# Shaping a minibinder against the bacterial protein E4H15_07600

The starting design is a helical minibinder of 68 residues, modelled with its first and second helices lying against the target, the bacterial UPF0102 protein E4H15_07600. Every structure and binding effect described here is computed, not measured.

Target sequence: MADARSTGGPSRSANREKGTKGEDLAVACLKKEGYRIIERNYRCRYGEVDIIAMDKKDAVFVEVKGRKSDTFGSPEQAIGPAKQKKISKVALHYLQEEGLGDHNARFDVVAIRFIPQGTRIQLIRNAFDLSV

Starting binder sequence: SKDLAKEILDIYSYLKKEGVDISLDTLFKVQNEYKDEIEKKILSTGDVKKDAAELKKLYEEYKKKKAQ

The two are predicted to dock like this:
């Protein structure tokens, strides 16, 4: 039972800390850009979204992508079609449940790269369109 | 991508208001089954009442197809 403290705990804890640091950085970036943060780590029956924010009249559903990158010119910051569909359904569900159906939905990505020169943060507005 | 989520939810809300028994789960299944028709006929008009009527037709067709 003491081994249930998980042999993989240290490795998993380090990955979770980096994920949390990435989300904290994304929130700071979004606030600096004038977004109002509404939710973090929102989950429903259709999936999850990392951050929900308001940017003026838009309800913005934000995915945070963190990556250690040793390679140049990576386009992997794009969200694949299956994930876009899940996030889109989460967005519709959220807007319906919260009575925010009068708001436009927008889908942003915050890409964070942890490189030796420092942390690089890129906000990609309108990263993809609603896709259900 | 102008206000597509709002348009979809307006149509959905109209259907619910008119007494159509459709959930978001079923709406997503209907959209998947009739994606091209919905994008071509429904989401391009901007008329919620007309769009809801067309979506209702597709929902009824979906139910018949599923019952087979």
């Amino acid at each position: 039972m003491a081994d249930a403290r998980s042999t993989g705990g240290p490795s998993r804890s380090a990955n979770r800390e980096k994920g949390t640091k990435g989300e904290d950085l994304a929130v700071a970036c979004l606030k600096k850009e004038g977004y109002r943060i509404i939710e973090r780590n929102y989950r429903c029956r259709y999936g999850e979204v990392d951050i929900i924010a308001m940017d003026k009249k838009d309800a913005v559903f934000v995915e945070v992508k963190g990556r250690k990158s040793d390679t140049f010119g990576s386009p992997e910051q794009a969200i694949g079609p299956a994930k876009q569909k899940k996030i889109s359904k989460v967005a519709l569900h959220y807007l319906q449940e919260e009575g925010l159906g009068d708001h436009n939905a927008r889908f942003d990505v915050v890409a964070i790269r942890f490189i030796p020169q420092g942390t690089r943060i890129q906000l990609i507005r309108n990263a993809f369109d609603l896709s259900v | 991508s102008k206000d597509l989520a709002k348009e979809i939810l307006d149509i959905y809300s109209y259907l619910k208001k008119e007494g159509v028994d459709i959930s978001l789960d079923t709406l997503f299944k209907v959209q998947n089954e009739y994606k091209d028709e919905i994008e071509k006929k429904i989401l391009s008009t901007g008329d919620v009442k007309k769009d809801a009527a067309e979506l209702k037709k597709l929902y009824e067709e979906y139910k018949k197809k599923k019952a087979q």

On the binder's first helix, Leu4 and Ala5 rest against target Leu130, while Ile8 and Leu9 meet target Leu92. On the second, Asp25 reaches the target loop bearing Arg45 and Tyr46, and Phe28 lies among target Tyr46, Lys89 and Leu92.

Each round makes substitutions in the template, meaning the best binder so far, and is judged against it.

## The first helix against the target's leucines

Round 1. What does Ala5→Pro do in the first helix?

Result: It is computed to be highly unfavorable. Alanine rests on target Leu130, whereas the proline variant has no reliable placement. Proline lacks the backbone hydrogen used in helical bonding and may distort this stretch.

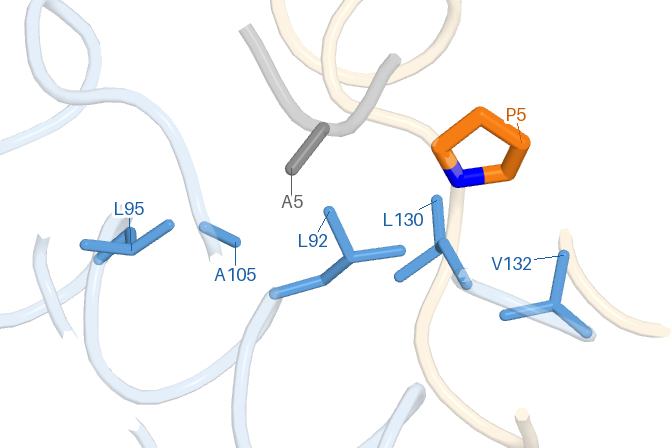
Ala5→Pro is overlaid on the template's pose, with the old side chain gray, the new one orange and target residues, including Leu92, Leu95 and Leu130, blue. In every panel, a dashed line is a polar contact in that particular model; only those that persist from model to model count as bonds in the text.

Round 2. How do Leu9→His and Ser13→Tyr fare further along that helix?

Result: The modelled interaction gets much weaker. Leu9 touches target Leu92 and Leu95, Ser13 has no lasting partner, and the variant's position is uncertain. Polar histidine plausibly suits those leucines poorly, though the tyrosine could also contribute.

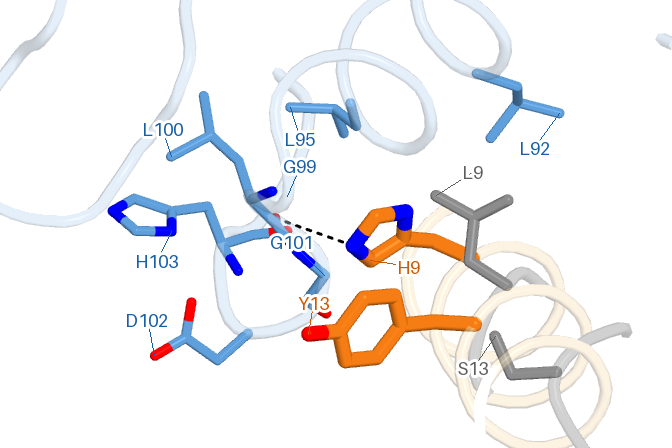
Leu9→His and Ser13→Tyr appear with target residues including Leu92, Leu95 and Asp102.

Round 3. What follows from Ala5→Tyr?

Result: This is predicted to be very harmful. With a phenol ring replacing the methyl group that meets target Leu130, no dependable binding arrangement emerges. Space here may be too tight for a large side chain.

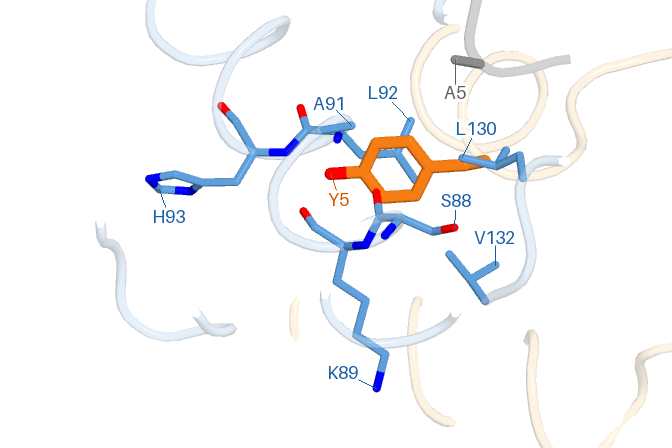
Ala5→Tyr is overlaid on the template's pose near target Lys89, Leu92 and Leu130.

## The second helix and nearby positions

Round 4. What is the effect of Asp25→Gln with Phe28→Trp?

Result: The pair is computed to be strongly unfavorable. Asp25 forms a salt bridge to target Arg45 and hydrogen bonds with Tyr46, while Phe28 nestles against target Tyr46, Lys89 and Leu92. The variant cannot be placed reliably. Lost charge, added bulk or both could be responsible.

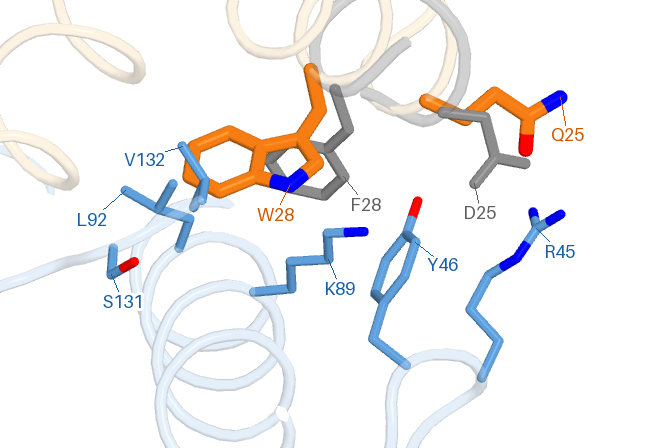
Asp25→Gln and Phe28→Trp are overlaid on the template's pose beside target Arg45, Tyr46, Lys89 and Leu92.

Round 5. What about Ile22→Phe with Phe28→Tyr?

Result: The modelled interaction becomes far weaker. Ile22, in a binder loop, has no steady target contact, and the variant finds no convincing fit. Tyrosine's hydroxyl may be hard to accommodate where Phe28 sits, but the loop substitution could instead disturb the binder's fold.

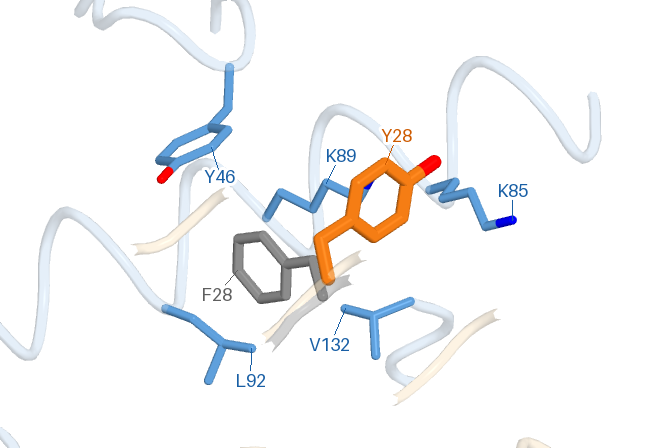
Phe28→Tyr is overlaid on the template's pose among target Tyr46, Lys85, Lys89 and Leu92.

Round 6. How does the binder respond to Tyr12→Thr and Asn32→Glu?

Result: Together they are predicted to be helpful, and both enter the template. Thr12, on the first helix, gives up tyrosine's contact with target Gln96. Glu32, on the second, forms a salt bridge to target Lys85 where asparagine had no regular partner. That charge pairing is a plausible cause, although neither substitution is tested alone.

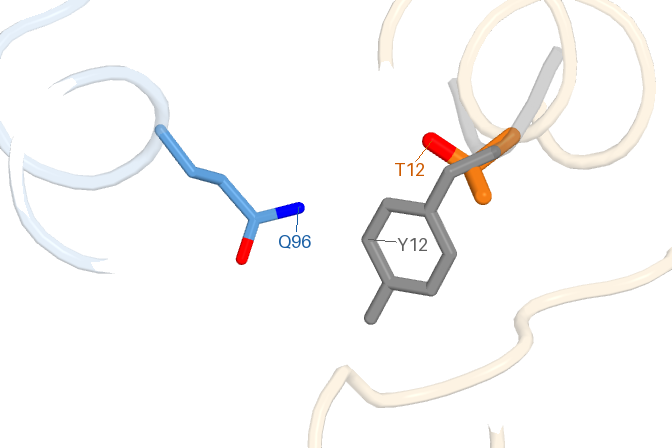
Tyr12→Thr is shown with target Gln96.

## The binder's amino-terminal end

Round 7. What does Asp3→Asn do in the opening loop?

Result: It is predicted to be harmless but no real gain, so Asp3 stays. Asparagine keeps the contact with target Asn104 and adds a hydrogen bond to it. Such a bond may merely replace one with water.

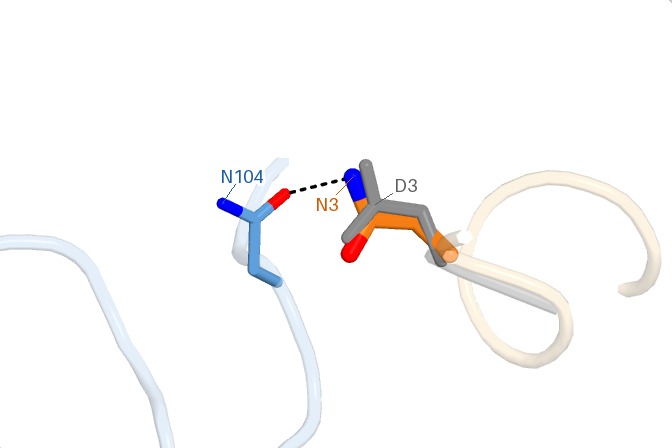
Asp3→Asn is shown beside target Asn104.

Round 8. How does Ala5→Pro fare with Thr12 and Glu32 in place?

Result: Again it is computed to be highly unfavorable. Alanine's seat on target Leu130 gives way to an uncertain placement, suggesting that the updated template cannot offset proline here.

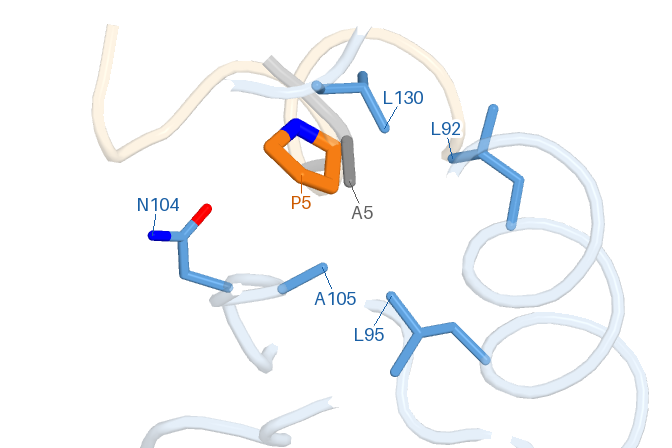
Ala5→Pro appears with target Leu92, Leu95, Asn104, Ala105 and Leu130.

## The surface around target Leu92 and Val132

Round 9. What comes of Ile8→Lys with Leu24→Val?

Result: The modelled interaction gets much weaker. In the template, Ile8 touches target Leu92, and Leu24 lies along target Leu92, His93 and Gln96. The variant has no trustworthy orientation. Lysine brings charge to a nonpolar contact, while valine is shorter and less suited to helices, so either could matter.

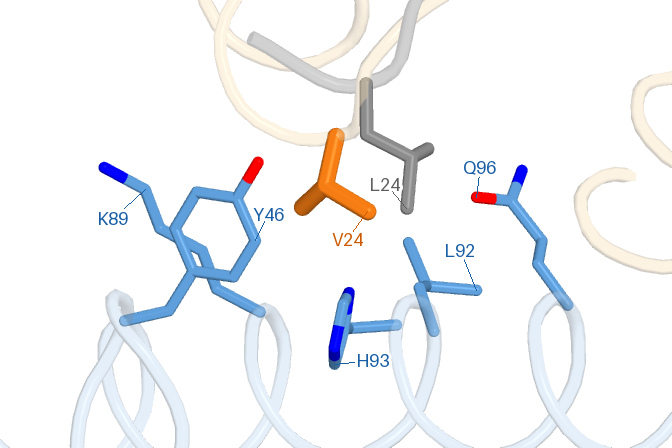
Leu24→Val is shown with target Tyr46, Lys89, Leu92, His93 and Gln96.

Round 10. What happens with Phe28→Pro?

Result: The prediction is that it is very harmful. The template's ring spans target Tyr46, Lys89, Leu92 and Val132, and with proline no clear docking remains. Proline probably both removes that broad contact and strains the second helix.

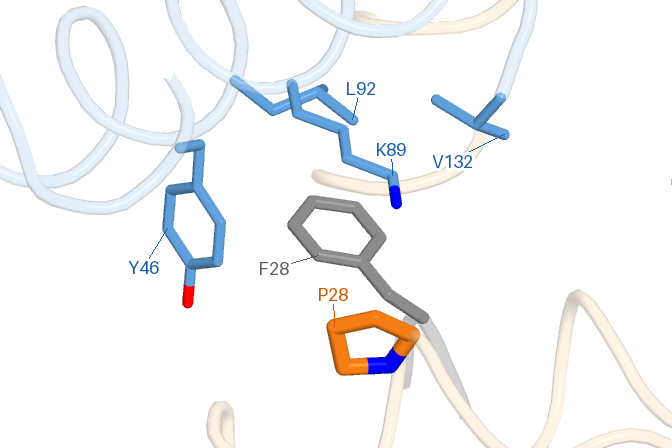
Phe28→Pro is overlaid on the template's pose among target Tyr46, Lys89, Leu92 and Val132.

Round 11. What about Gln31→Phe, a helical turn further on?

Result: The modelled interaction gets stronger, and Phe31 joins the template. Both side chains touch target Val132, but a nonpolar ring likely suits valine better than a polar amide does. Binder Leu24 also gains contact with target Tyr46.

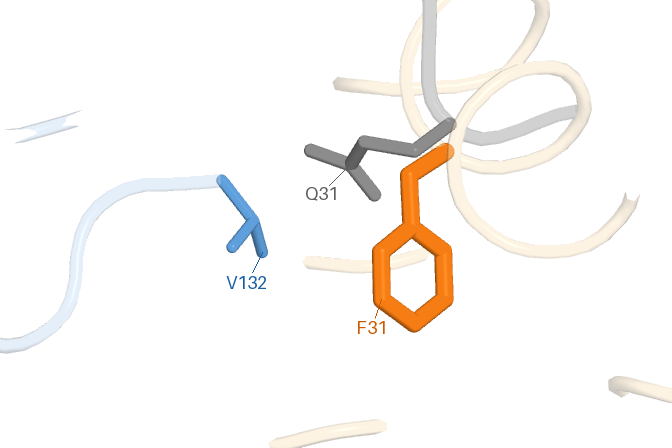
Gln31→Phe is shown against target Val132.

## The first helix and its surroundings

Round 12. What does Asp3→Asn do alongside Phe31?

Result: It is computed to be about neutral and is not kept. Asn3 still touches target Asn104, and also meets Ala105 and hydrogen bonds to its backbone, without evident benefit.

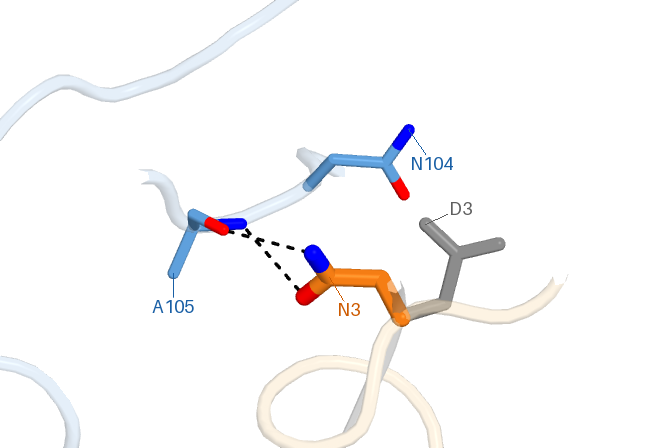
Asp3→Asn appears with target Asn104 and Ala105.

Round 13. How do Ala5→Asn and Phe28→Ile fare together?

Result: They are predicted to be very harmful. Neither alanine's contact with target Leu130 nor the ring's contacts around target Leu92 have a reliable counterpart in the variant. Asparagine is larger and more polar than alanine, and isoleucine lacks a flat ring, but their effects cannot be separated.

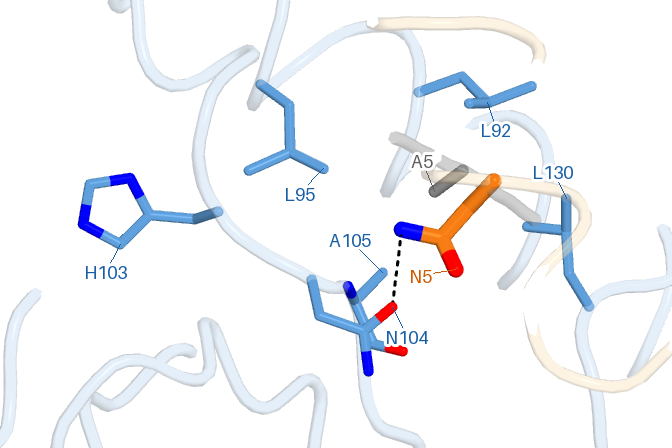
Ala5→Asn is shown with target residues including Leu92, Leu95, Ala105 and Leu130.

Round 14. What is the effect of Ser13→Asn?

Result: The modelled interaction is essentially unchanged, and Ser13 stays. Neither side chain holds a contact with the target, which fits an indifferent exchange of small polar groups.

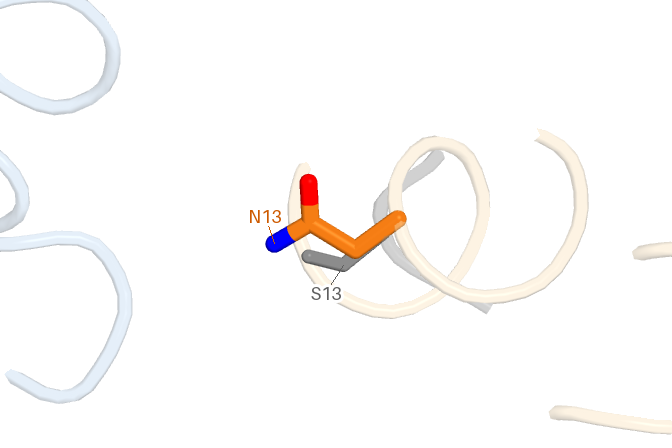
Ser13→Asn is shown with no target residue close enough to draw.

Round 15. What happens when Ala5→Pro accompanies Ile42→Val?

Result: The combination is computed to be strongly unfavorable. Ala5 meets target Leu130, Ile42 on the third helix has no steady target partner, and the variant's placement is unresolved. Proline's behavior alone suggests it is enough to explain this.

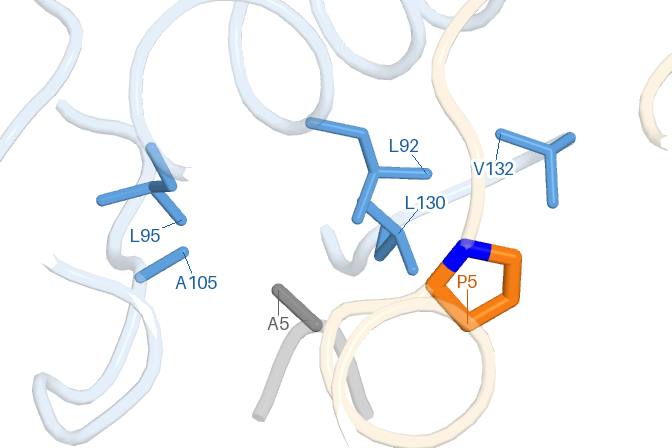
Ala5→Pro is overlaid on the template's pose near target Leu92, Leu95 and Leu130.

Round 16. What about Ser13→Asn with Lys66→Leu on the fourth helix?

Result: The modelled interaction gets weaker. Neither position engages the target before or after, but binder Asp10 comes close to the like-charged target Asp102. Since Ser13→Asn alone is neutral, Leu66 or the pairing may act indirectly. Repulsion could contribute, though the contacts do not explain the shift.

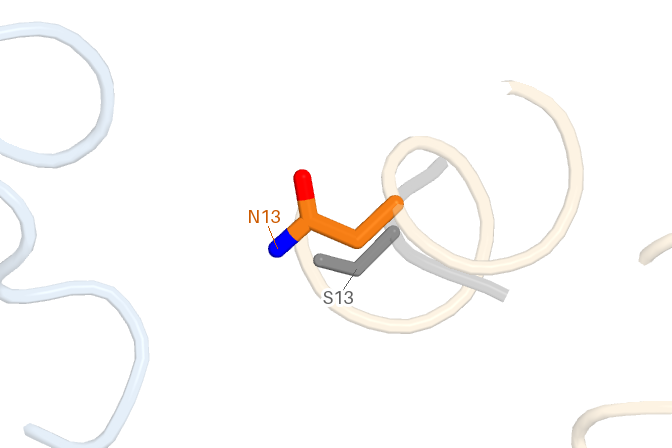
Ser13→Asn appears without any target residue in drawing range.

Round 17. What comes of combining Asp3→Asn and Ser13→Asn?

Result: They are predicted to be harmless, with no clear gain, and the template stands. Asn3 retains the contact with target Asn104 and hydrogen bonds to the Ala105 backbone, while binder position 13 remains unengaged. This matches their separate outcomes.

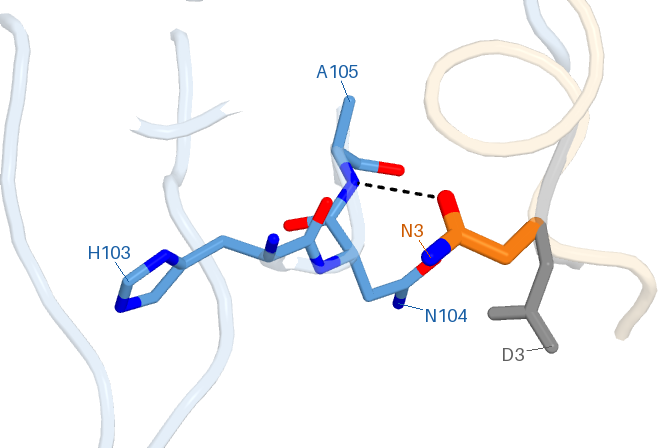
Asp3→Asn is shown with target His103, Asn104 and Ala105.

Round 18. How does Ala5→Pro fare with Thr12→Phe?

Result: The modelled interaction becomes far weaker. Ala5 leans on target Leu130 and Thr12 has no lasting partner, while the variant lacks a credible binding position. Proline is again the likely cause, leaving phenylalanine's own effect unknown.

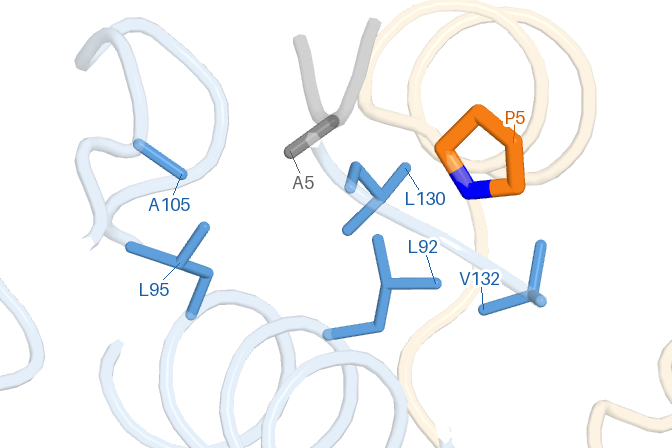
Ala5→Pro is overlaid on the template's pose beside target Leu92, Ala105 and Leu130.

Round 19. What follows from Leu4→Trp and Lys6→His?

Result: The pair is computed to be highly unfavorable. Trp4 still touches target Leu130, and His6 keeps the contact with target Asp102 while adding a hydrogen bond to the Gly101 backbone. However, binder Ala5 loses target Leu130. Tryptophan's bulk may displace it, and removing lysine's charge near target Asp102 may also cost something.

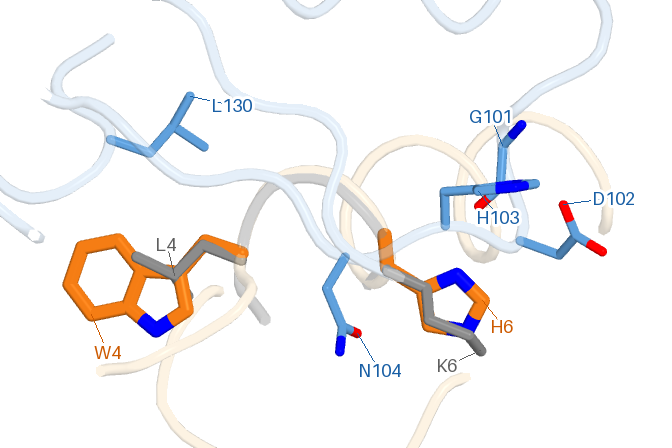
Leu4→Trp and Lys6→His appear with target residues including Gly101, Asp102 and Leu130.

## The whole interface

The best design is the template from round 11, carrying Tyr12→Thr, Gln31→Phe and Asn32→Glu. It is computed to be far more favorable than the start, and its interface is predicted with confidence.

Final binder sequence: SKDLAKEILDITSYLKKEGVDISLDTLFKVFEEYKDEIEKKILSTGDVKKDAAELKKLYEEYKKKKAQ

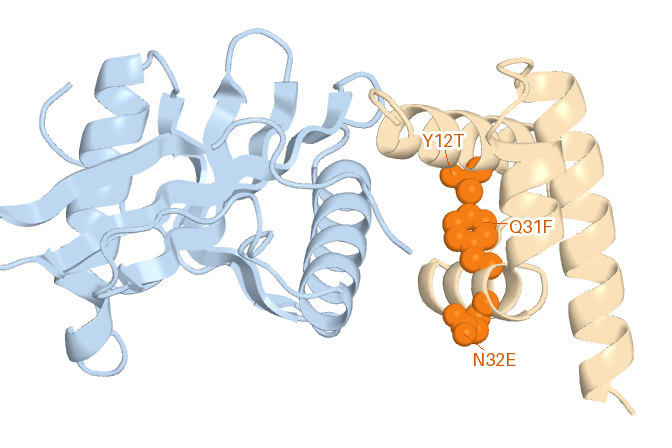
The final complex shows the target in pale blue and the binder in pale orange, with side chains that differ from the start as orange spheres.

The predictions favor a nonpolar face on the binder's first helix: Leu4 and a small Ala5 against target Leu130, with Ile8 and Leu9 covering the patch of target Leu92 and Leu95. On the second helix, they favor keeping Leu24 by target Tyr46, His93 and Gln96, the Phe28 ring across target Tyr46, Lys89, Leu92 and Val132, and Phe31 against target Val132. Acidic side chains flank this core, with Asp25 pairing with target Arg45 and Glu32 with target Lys85. Support is most direct for binder positions 5, 28 and 31, since the others change only in combinations.

The predictions argue against proline or bulk at position 5 and against replacing Phe28. More tentatively, they disfavor polar or charged groups on the nonpolar face and a binder acid close to target Asp102. Extra hydrogen bonding from position 3 brings no computed advantage.